The site on this Streptomyces CbrC family protein posed a mixed chemical problem. Its strands presented aromatic and aliphatic side chains, while acidic residues lay among and beside them, so a binder had to cover nonpolar surface without stranding carboxylates away from water. The binder was a 124-residue nanobody. Nothing was measured: every structure and outcome here was a computed prediction.

Target sequence: MAVLVHCQDAAAFVGEVGYTELAAHPEALDQLRADMRLDGWHDEKQLEHFLTHLGDGATAMLFRCTVCGAHLAYADAS

Starting nanobody: EVQVVESGGGLVQPGGSLRLSCAASGFSFSSYYTLIAWYRQAPGNQHERVAIITSEGNTHYRDSVKGRFTISRDNAKNTGYLQMNSLKSEDTAVYYCATILLSFYPPASMTRYWGQGTQVTVSS

Folding the sequences together gives this model.
């Protein structure tokens, strides 16, 4: 009950964002970085280049928990 | 364990239609915020995202498929769909479904679960 419902049903899609907007949510940026490392992005310079160029081609999708206000991001190189 | 399985690919003539399905198991679309995305890869090309749908039903499409493809989801069946109409030879590719599970539990993360792919061939 308590651990399962923290934000699971309360998330909302905020929008597609570029790096400037994403960086205003440093926890989401850090989470996206960690997720991309797990997804095979092992070169830190390439990863940072991709992230800092969000909005110039690729974008991130930004999500917010409507209960606690925490943000998550998804992005994809294609 | 989470599994994603695509189906519905095949050979069709230009102008034809196909409906792809993306069945997920090991978690419930009704219990978690999830994204469903369809990607495709043709020989010699990079993967490209074709369509994505959020838990609320917001959709985004690649410009080259807008008006021809429709993404949808049935949360009760744990299944996503891609209806592909007015198919063109350039739509020939292996199509992959990803289901993406959001977790706000620290550390917050998004986990992608991929299917094996289903071939779509548009040829006269």
């Amino acid at each position: 009950m308590a651990v399962l419902v923290h934000c699971q049903d309360a998330a909302a899609f905020v929008g597609e964002v570029g790096y400037t907007e994403l960086a205003a949510h440093p926890e989401a940026l850090d989470q996206l970085r960690a997720d991309m490392r797990l997804d095979g992005w092992h070169d830190e310079k390439q990863l940072e280049h991709f992230l800092t160029h969000l909005g110039d081609g690729a974008t991130a999708m930004l999500f917010r928990c409507t209960v606690c206000g925490a943000h998550l991001a998804y992005a994809d190189a294609s | 364990e989470v599994q994603v399985v695509e189906s519905g690919g095949g050979l069709v003539q230009p102008g034809g239609s196909l409906r792809l399905s993306c069945a997920a198991s090991g978690f419930s679309f009704s219990s978690y915020y999830t994204l469903i995305a369809w990607y495709r890869q043709a020989p010699g090309n990079q993967h490209e995202r074709v369509a994505i749908i959020t838990s609320e039903g917001n959709t985004h499409y690649r410009d080259s498929v807008k008006g021809r493809f429709t993404i949808s989801r049935d949360n009760a069946k744990n299944t996503g769909y891609l209806q592909m109409n007015s198919l063109k030879s350039e739509d020939t590719a292996v199509y992959y479904c990803a289901t993406i599970l959001l977790s706000f539990y620290p550390p917050a993360s998004m986990t992608r679960y991929w299917g094996q792919g289903t071939q779509v061939t548009v040829s006269s």

Residues were numbered sequentially along each chain, with no antibody scheme. The starting nanobody served as the first running best.

Engineered into the running best, the glutamate 56 to aspartate mutation was predicted to preserve binding. In CDR2, Glu56 had hydrogen-bonded to the backbone of target Phe13, whereas aspartate, one methylene shorter, only grazed that residue. The salt bridge from binder Arg112 to target Asp39 also disappeared. Neither interaction seemed essential in this background, and the mutation was not kept.

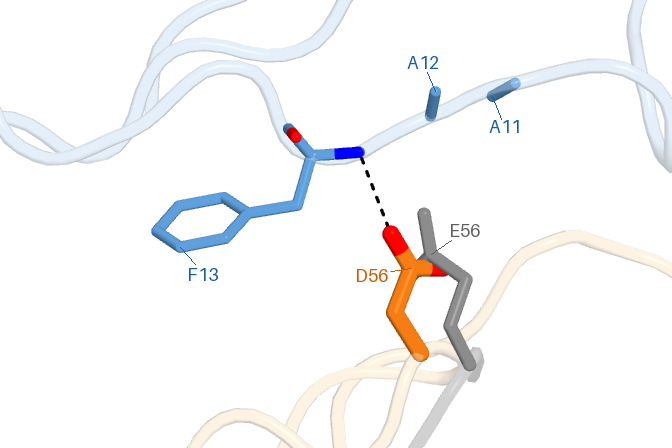
Glutamate 56 to aspartate, with the old side chain gray, the new one orange, and target Ala11, Ala12 and Phe13 blue. Throughout, dashed lines are the polar contacts of just the one model drawn; the text follows the consensus of the predictions, so the two can differ.

Swapped into the running best, the glutamate 56 to methionine change impaired predicted binding. The mutant could not be placed reliably on the target. Since aspartate had given up the hydrogen bond to target Phe13 at no evident cost, the trouble more likely lay in replacing a carboxylate with a nonpolar group. Glu56 stayed.

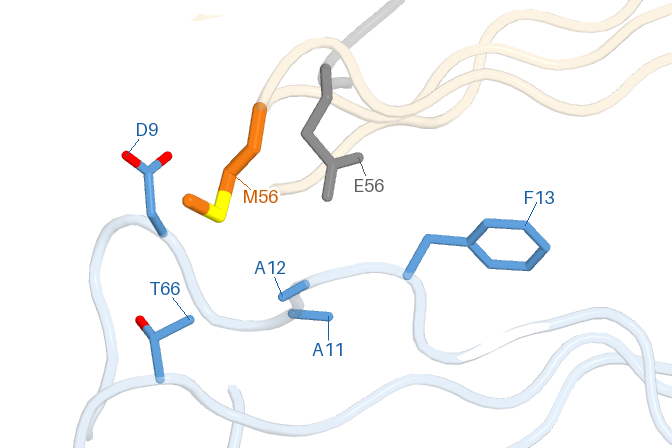
Glutamate 56 to methionine, near target Asp9, Ala11, Ala12, Phe13 and Thr66.

Judged against the running best, the mutant combining phenylalanine 104 to leucine with tyrosine 105 to isoleucine had a looser predicted hold. In CDR3, Phe104 had nestled among target Cys7, Ala11, Arg64, Cys65, Ala70, His71 and Leu72, while Tyr105 only brushed target Val3. No dependable binding geometry emerged for the mutant. Losing the well-surrounded Phe104 ring was a plausible cause, but the mutations were not separated, and both were dropped.

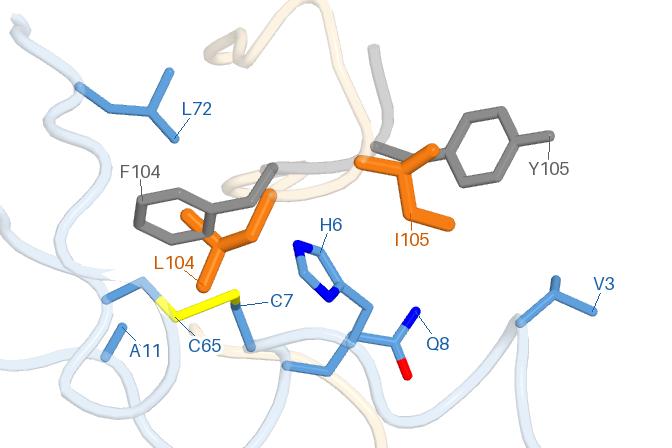
Phenylalanine 104 to leucine and tyrosine 105 to isoleucine, overlaid on the earlier pose near target Val3, Cys7, Ala11, Cys65 and Leu72.

When threonine 54 to glutamate was put into the binder, predicted affinity fell. Thr54 in CDR2 had rested against target Phe13, and the mutant's placement was uncertain. A longer, charged side chain probably suited this nonpolar patch poorly, since a carboxylate is costly to strip of water. Thr54 was retained.

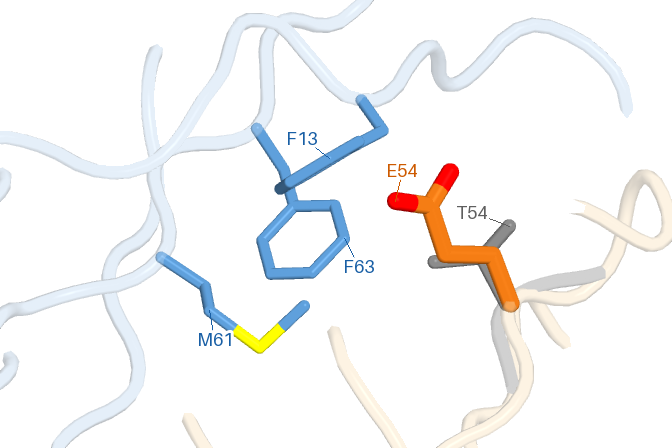
Threonine 54 to glutamate, overlaid on the earlier pose beside target Phe13, Met61 and Phe63.

Built into the running best, the serine 109 to threonine mutation left modelled binding about the same. Ser109 in CDR3 had skimmed target Gln31, Asp35 and Leu72, and threonine skimmed only Leu72, so the extra methyl apparently found little to do. Framework Arg49 gained contact with target Tyr74, without evident benefit. The running best stood.

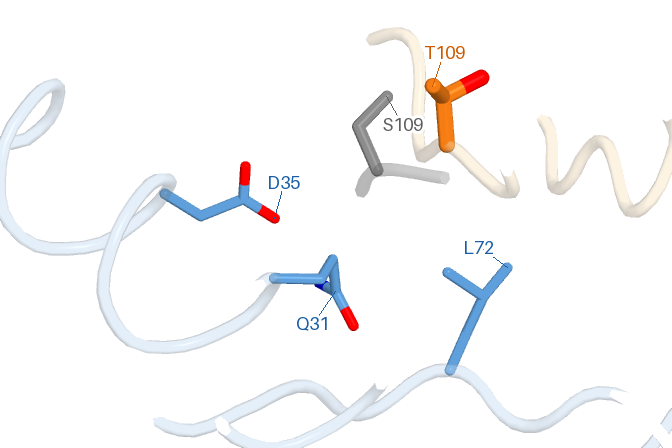
Serine 109 to threonine, with target Gln31, Asp35 and Leu72.

Swapped in together, serine 31 to isoleucine and histidine 60 to arginine greatly boosted predicted binding. Position 31 in CDR1 made only glancing contact with target Gln8 and Asp9, before and after. In CDR2, His60 had lain against target Phe13 and Glu16, whereas Arg60 lay against Glu16 and formed a salt bridge with it. Binder Arg49 also gained a salt bridge to target Asp76, while binder Ala108 eased off target Leu72. Arginine is longer and more dependably charged than histidine, making charge pairing an attractive explanation, although neither mutation was tested alone. Both were carried into the new running best.

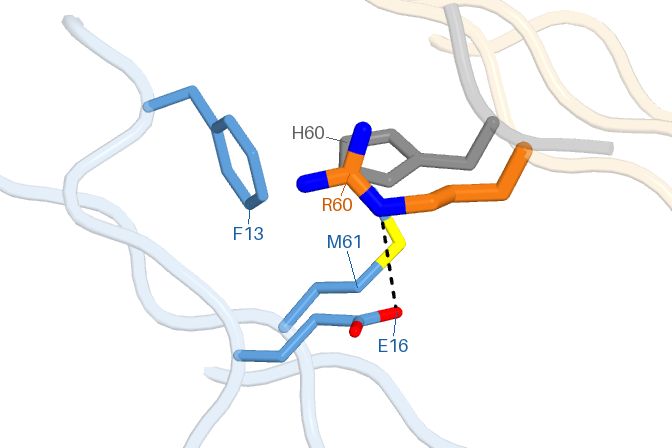
Histidine 60 to arginine, with target Phe13, Glu16 and Met61.

Compared with the running best, the tyrosine 105 to tryptophan mutant had a looser computed grip. Tyr105 had by then settled against target Val5, and the larger indole lay against target His6 instead. Binder Phe104 gained contact with target His71, but framework Tyr39 lost its packing against target Asp76, and a backbone hydrogen bond between binder Arg49 and target Ser78 vanished. Accommodating the bulkier ring may have shifted the nanobody at the framework's expense. Tyr105 stayed.

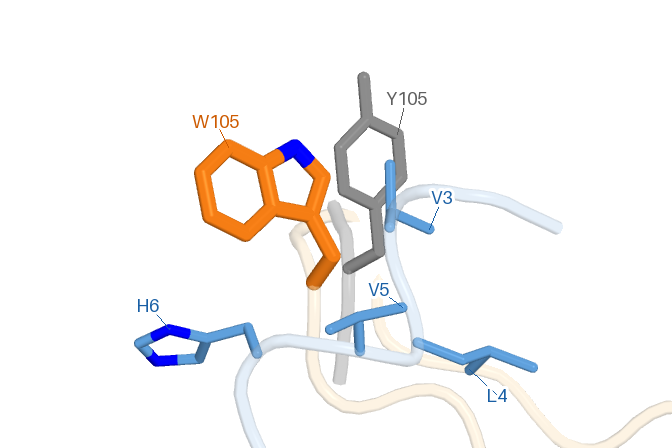
Tyrosine 105 to tryptophan, beside target Val3, Leu4, Val5 and His6.

When leucine 35 to phenylalanine was introduced, predicted affinity fell sharply. Either side chain at this CDR1 position sat against target Phe63 and Tyr74. Binder Ala108 regained target Leu72, but binder Ile100 came off Tyr74, and the hydrogen bonds linking binder Tyr39 and Arg49 to target Asp76 and Ser78, respectively, were lost. The rigid ring probably acted as a wedge where leucine had already fitted, and it was discarded.

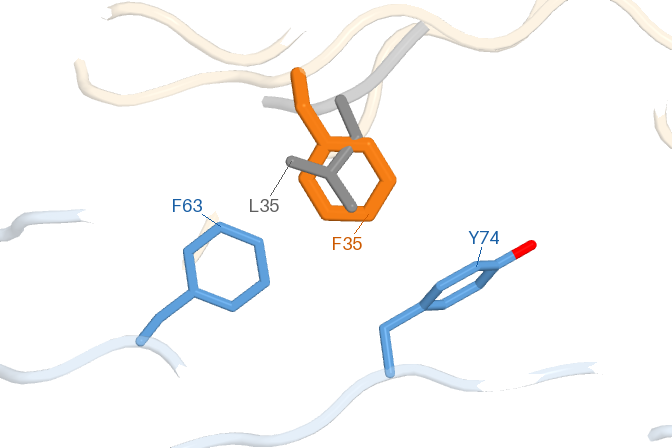
Leucine 35 to phenylalanine, against target Phe63 and Tyr74.

Engineered into the running best, the serine 30 to methionine mutation preserved predicted binding. This CDR1 position scarcely reached target Asp9 with either side chain. Elsewhere, binder Thr54 picked up target Phe63, and binder Arg60 reached target Met61 and the backbone of Thr59. In exchange, binder Tyr39 let go of target Asp76, and binder Met110 lost its backbone hydrogen bond to target Asp35. The shifts seemed to cancel, and Ser30 was retained.

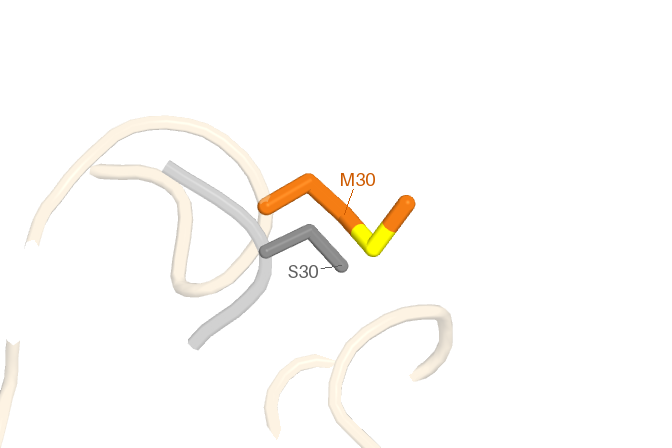
Serine 30 to methionine, with no target residue near enough to be drawn.

Swapped into the running best, the tyrosine 32 to glycine change boosted modelled binding. Tyr32 in CDR1 had leaned on target Gln8, while glycine merely grazed Gln8 and Asp9. The main-chain hydrogen bond between binder Tyr33 and target Gln8 went too. These losses did not explain the gain, though glycine's freer backbone may have let the loop relax. Gly32 joined the running best.

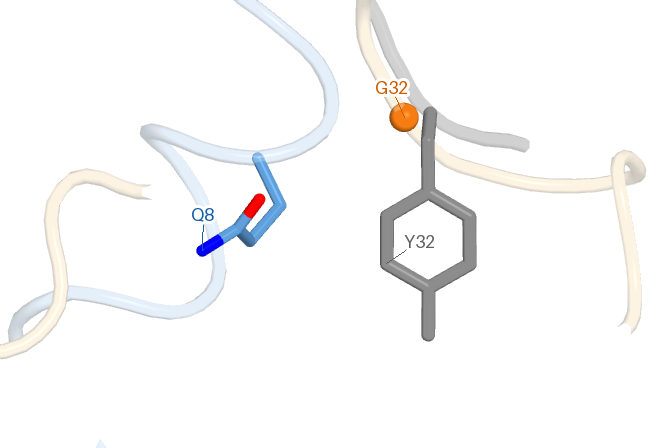
Tyrosine 32 to glycine, next to target Gln8.

Judged against the running best, the mutant carrying serine 103 to asparagine and arginine 112 to leucine had a far looser predicted hold. Both positions lay in CDR3. Ser103 had been marginal to target Gln8 and Leu72, whereas Arg112 had formed salt bridges with target Asp39 and Asp76 and a hydrogen bond to target Tyr74. The mutant gave no trustworthy complex. A leucine side chain can make none of those polar bonds, which suggested a cause, but a contribution from Asn103 could not be excluded. Neither mutation was kept.

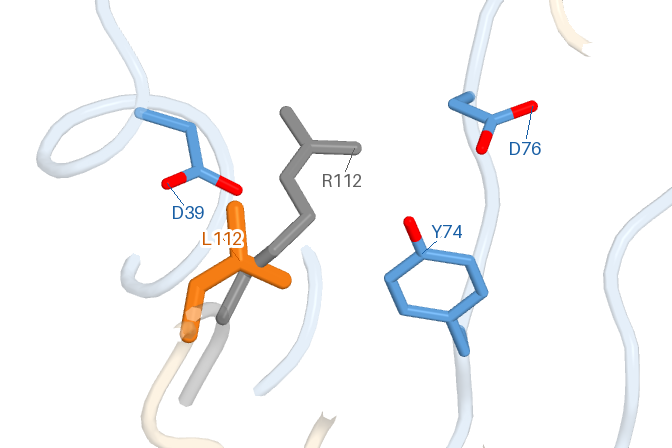
Arginine 112 to leucine, overlaid on the earlier pose with target Asp39, Tyr74 and Asp76.

When alanine 108 to proline was put into the binder, computed affinity dropped. Ala108 in CDR3 had lightly touched target Gln31 and Leu72, and proline pressed more closely on Leu72. Binder Phe104 gained target His71, while binder Leu102 lost target Ala11. Proline's constraint on the loop backbone may have outweighed the added packing. Ala108 remained.

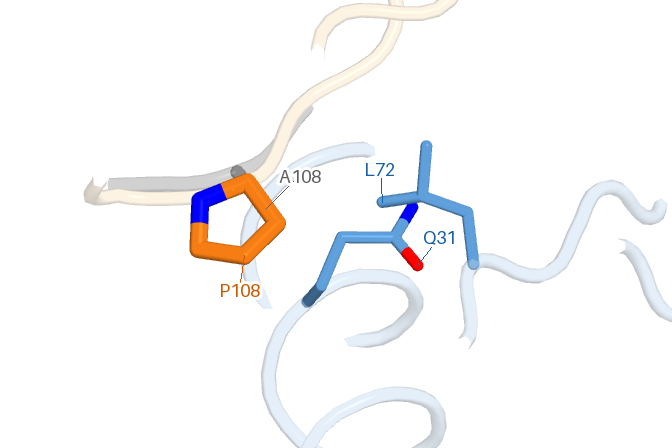
Alanine 108 to proline, with target Gln31 and Leu72.

Built into the running best, the methionine 110 to tyrosine mutation tightened predicted binding. Met110 in CDR3 had covered target strand residues Phe63, Leu72 and Tyr74. Tyrosine kept the Tyr74 contact and the backbone hydrogen bond to target Asp35, and packed against Leu32 and Asp35 in the target's helix. Binder Phe104 gained target Phe63 and His71, although binder Leu102 lost target Ala11. The aromatic ring plausibly helped by spanning helix and strand, and Tyr110 was carried forward.

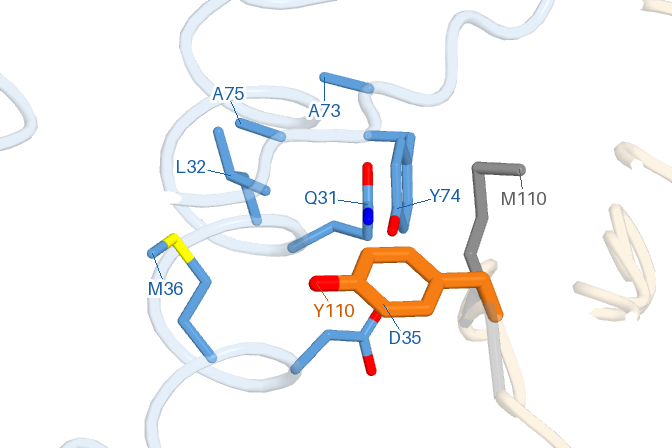
Methionine 110 to tyrosine, among target Gln31, Leu32, Asp35, Met36 and Tyr74.

Swapped in together, glycine 32 to tyrosine and tyrosine 110 to glutamine severely impaired predicted binding. Binder Tyr32 and Tyr33 recovered their contacts with target Gln8. Gln110 still met target Asp35 and Tyr74 but lacked the Leu32 contact and the backbone hydrogen bond. Binder Arg49 lost packing against target Asp76 and Ser78, and binder Arg112 lost its salt bridge to Asp76. Each mutation removed a previously favorable residue, so both may have contributed. The running best was unchanged.

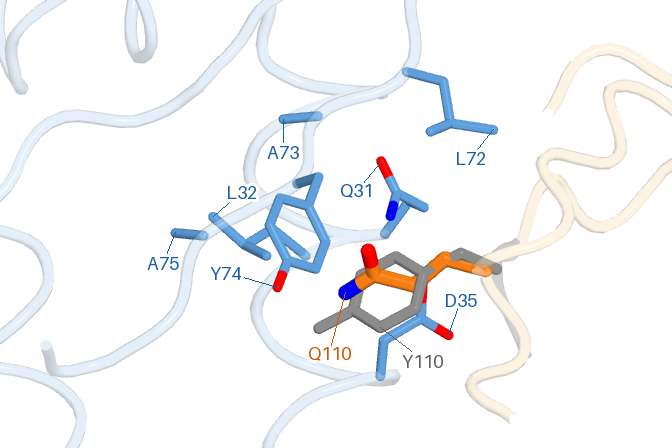
Tyrosine 110 to glutamine, near target Leu32, Asp35, Leu72 and Tyr74.

Set against the running best, the phenylalanine 104 to arginine mutant had a much looser modelled hold. Phe104 had been surrounded by target Ala11, Phe63, Arg64, Cys65, Ala70, His71 and Leu72, and no reliable placement was found with arginine. A positive charge was presumably unwelcome in a largely nonpolar niche that already had an arginine nearby. Phe104 stayed.

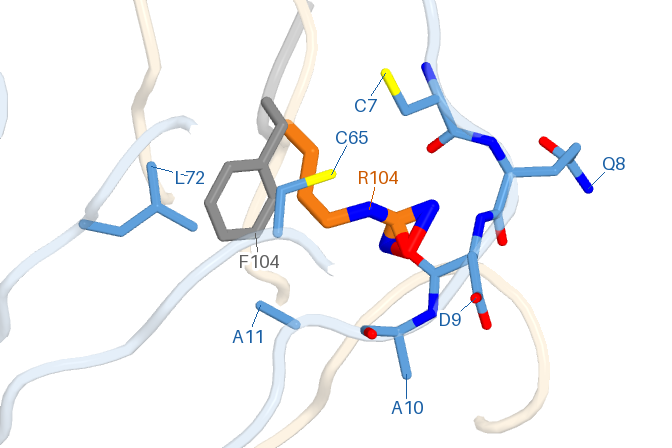
Phenylalanine 104 to arginine, with target Cys7, Ala11, Cys65 and Leu72.

When tyrosine 110 to arginine was introduced, predicted affinity fell steeply. Arg110 formed salt bridges with target Asp35 and Asp39, hydrogen-bonded to the Asp35 backbone and still lay against target Tyr74. However, it lost target Leu32, and binder Arg49 came away from target Ser78. New salt bridges apparently could not replace nonpolar packing here, a reading consistent with the methionine, tyrosine and glutamine results. Tyr110 was retained.

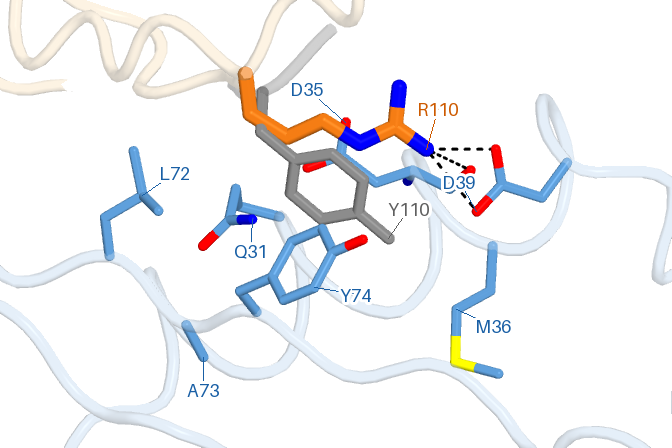
Tyrosine 110 to arginine, near target Asp35, Met36, Asp39, Leu72 and Tyr74.

The best design overall carried serine 31 to isoleucine, tyrosine 32 to glycine, histidine 60 to arginine and methionine 110 to tyrosine. It was predicted to bind far better than the starting nanobody, and its interface was modelled with confidence.

Final nanobody: EVQVVESGGGLVQPGGSLRLSCAASGFSFSIGYTLIAWYRQAPGNQHERVAIITSEGNTRYRDSVKGRFTISRDNAKNTGYLQMNSLKSEDTAVYYCATILLSFYPPASYTRYWGQGTQVTVSS

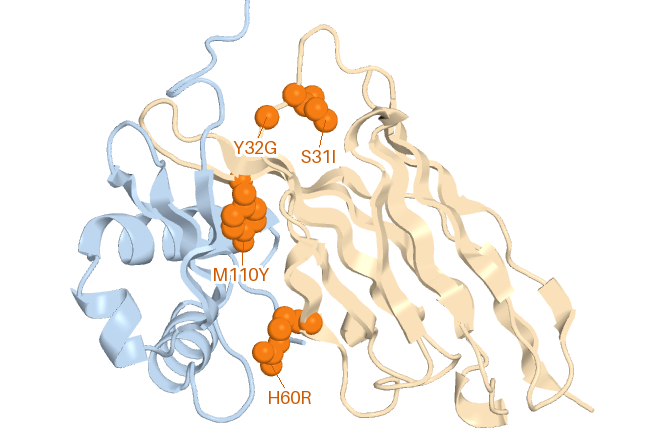
The whole final complex, with the target pale blue, the binder pale orange and the side chains that differ from the start as orange spheres.

Taken together, the predictions favored a closely fitted nonpolar center bordered by positive charge. On the binder, that meant an aromatic Phe104 in the niche around target Ala11, Cys65 and Leu72, a leucine-sized residue at 35 over target Phe63 and Tyr74, and Tyr110 reaching from target Tyr74 to Leu32. Binder Tyr33, Ile52, Ile100 and Leu102 added packing but were never varied. Around this center, the favored design paired binder Arg60 with target Glu16, binder Arg112 with target Asp39 and Asp76, and framework Arg49 and Tyr39 with target Asp76, though no mutant isolated these pairings. The predictions also preferred glycine to tyrosine at binder position 32, small neutral threonine at 54 and an acidic residue at 56, and were indifferent to the mutations tried at 30 and 109. They disfavored charge at 54, 104 and 110, extra bulk at 35 and 105, methionine at 56 and proline at 108.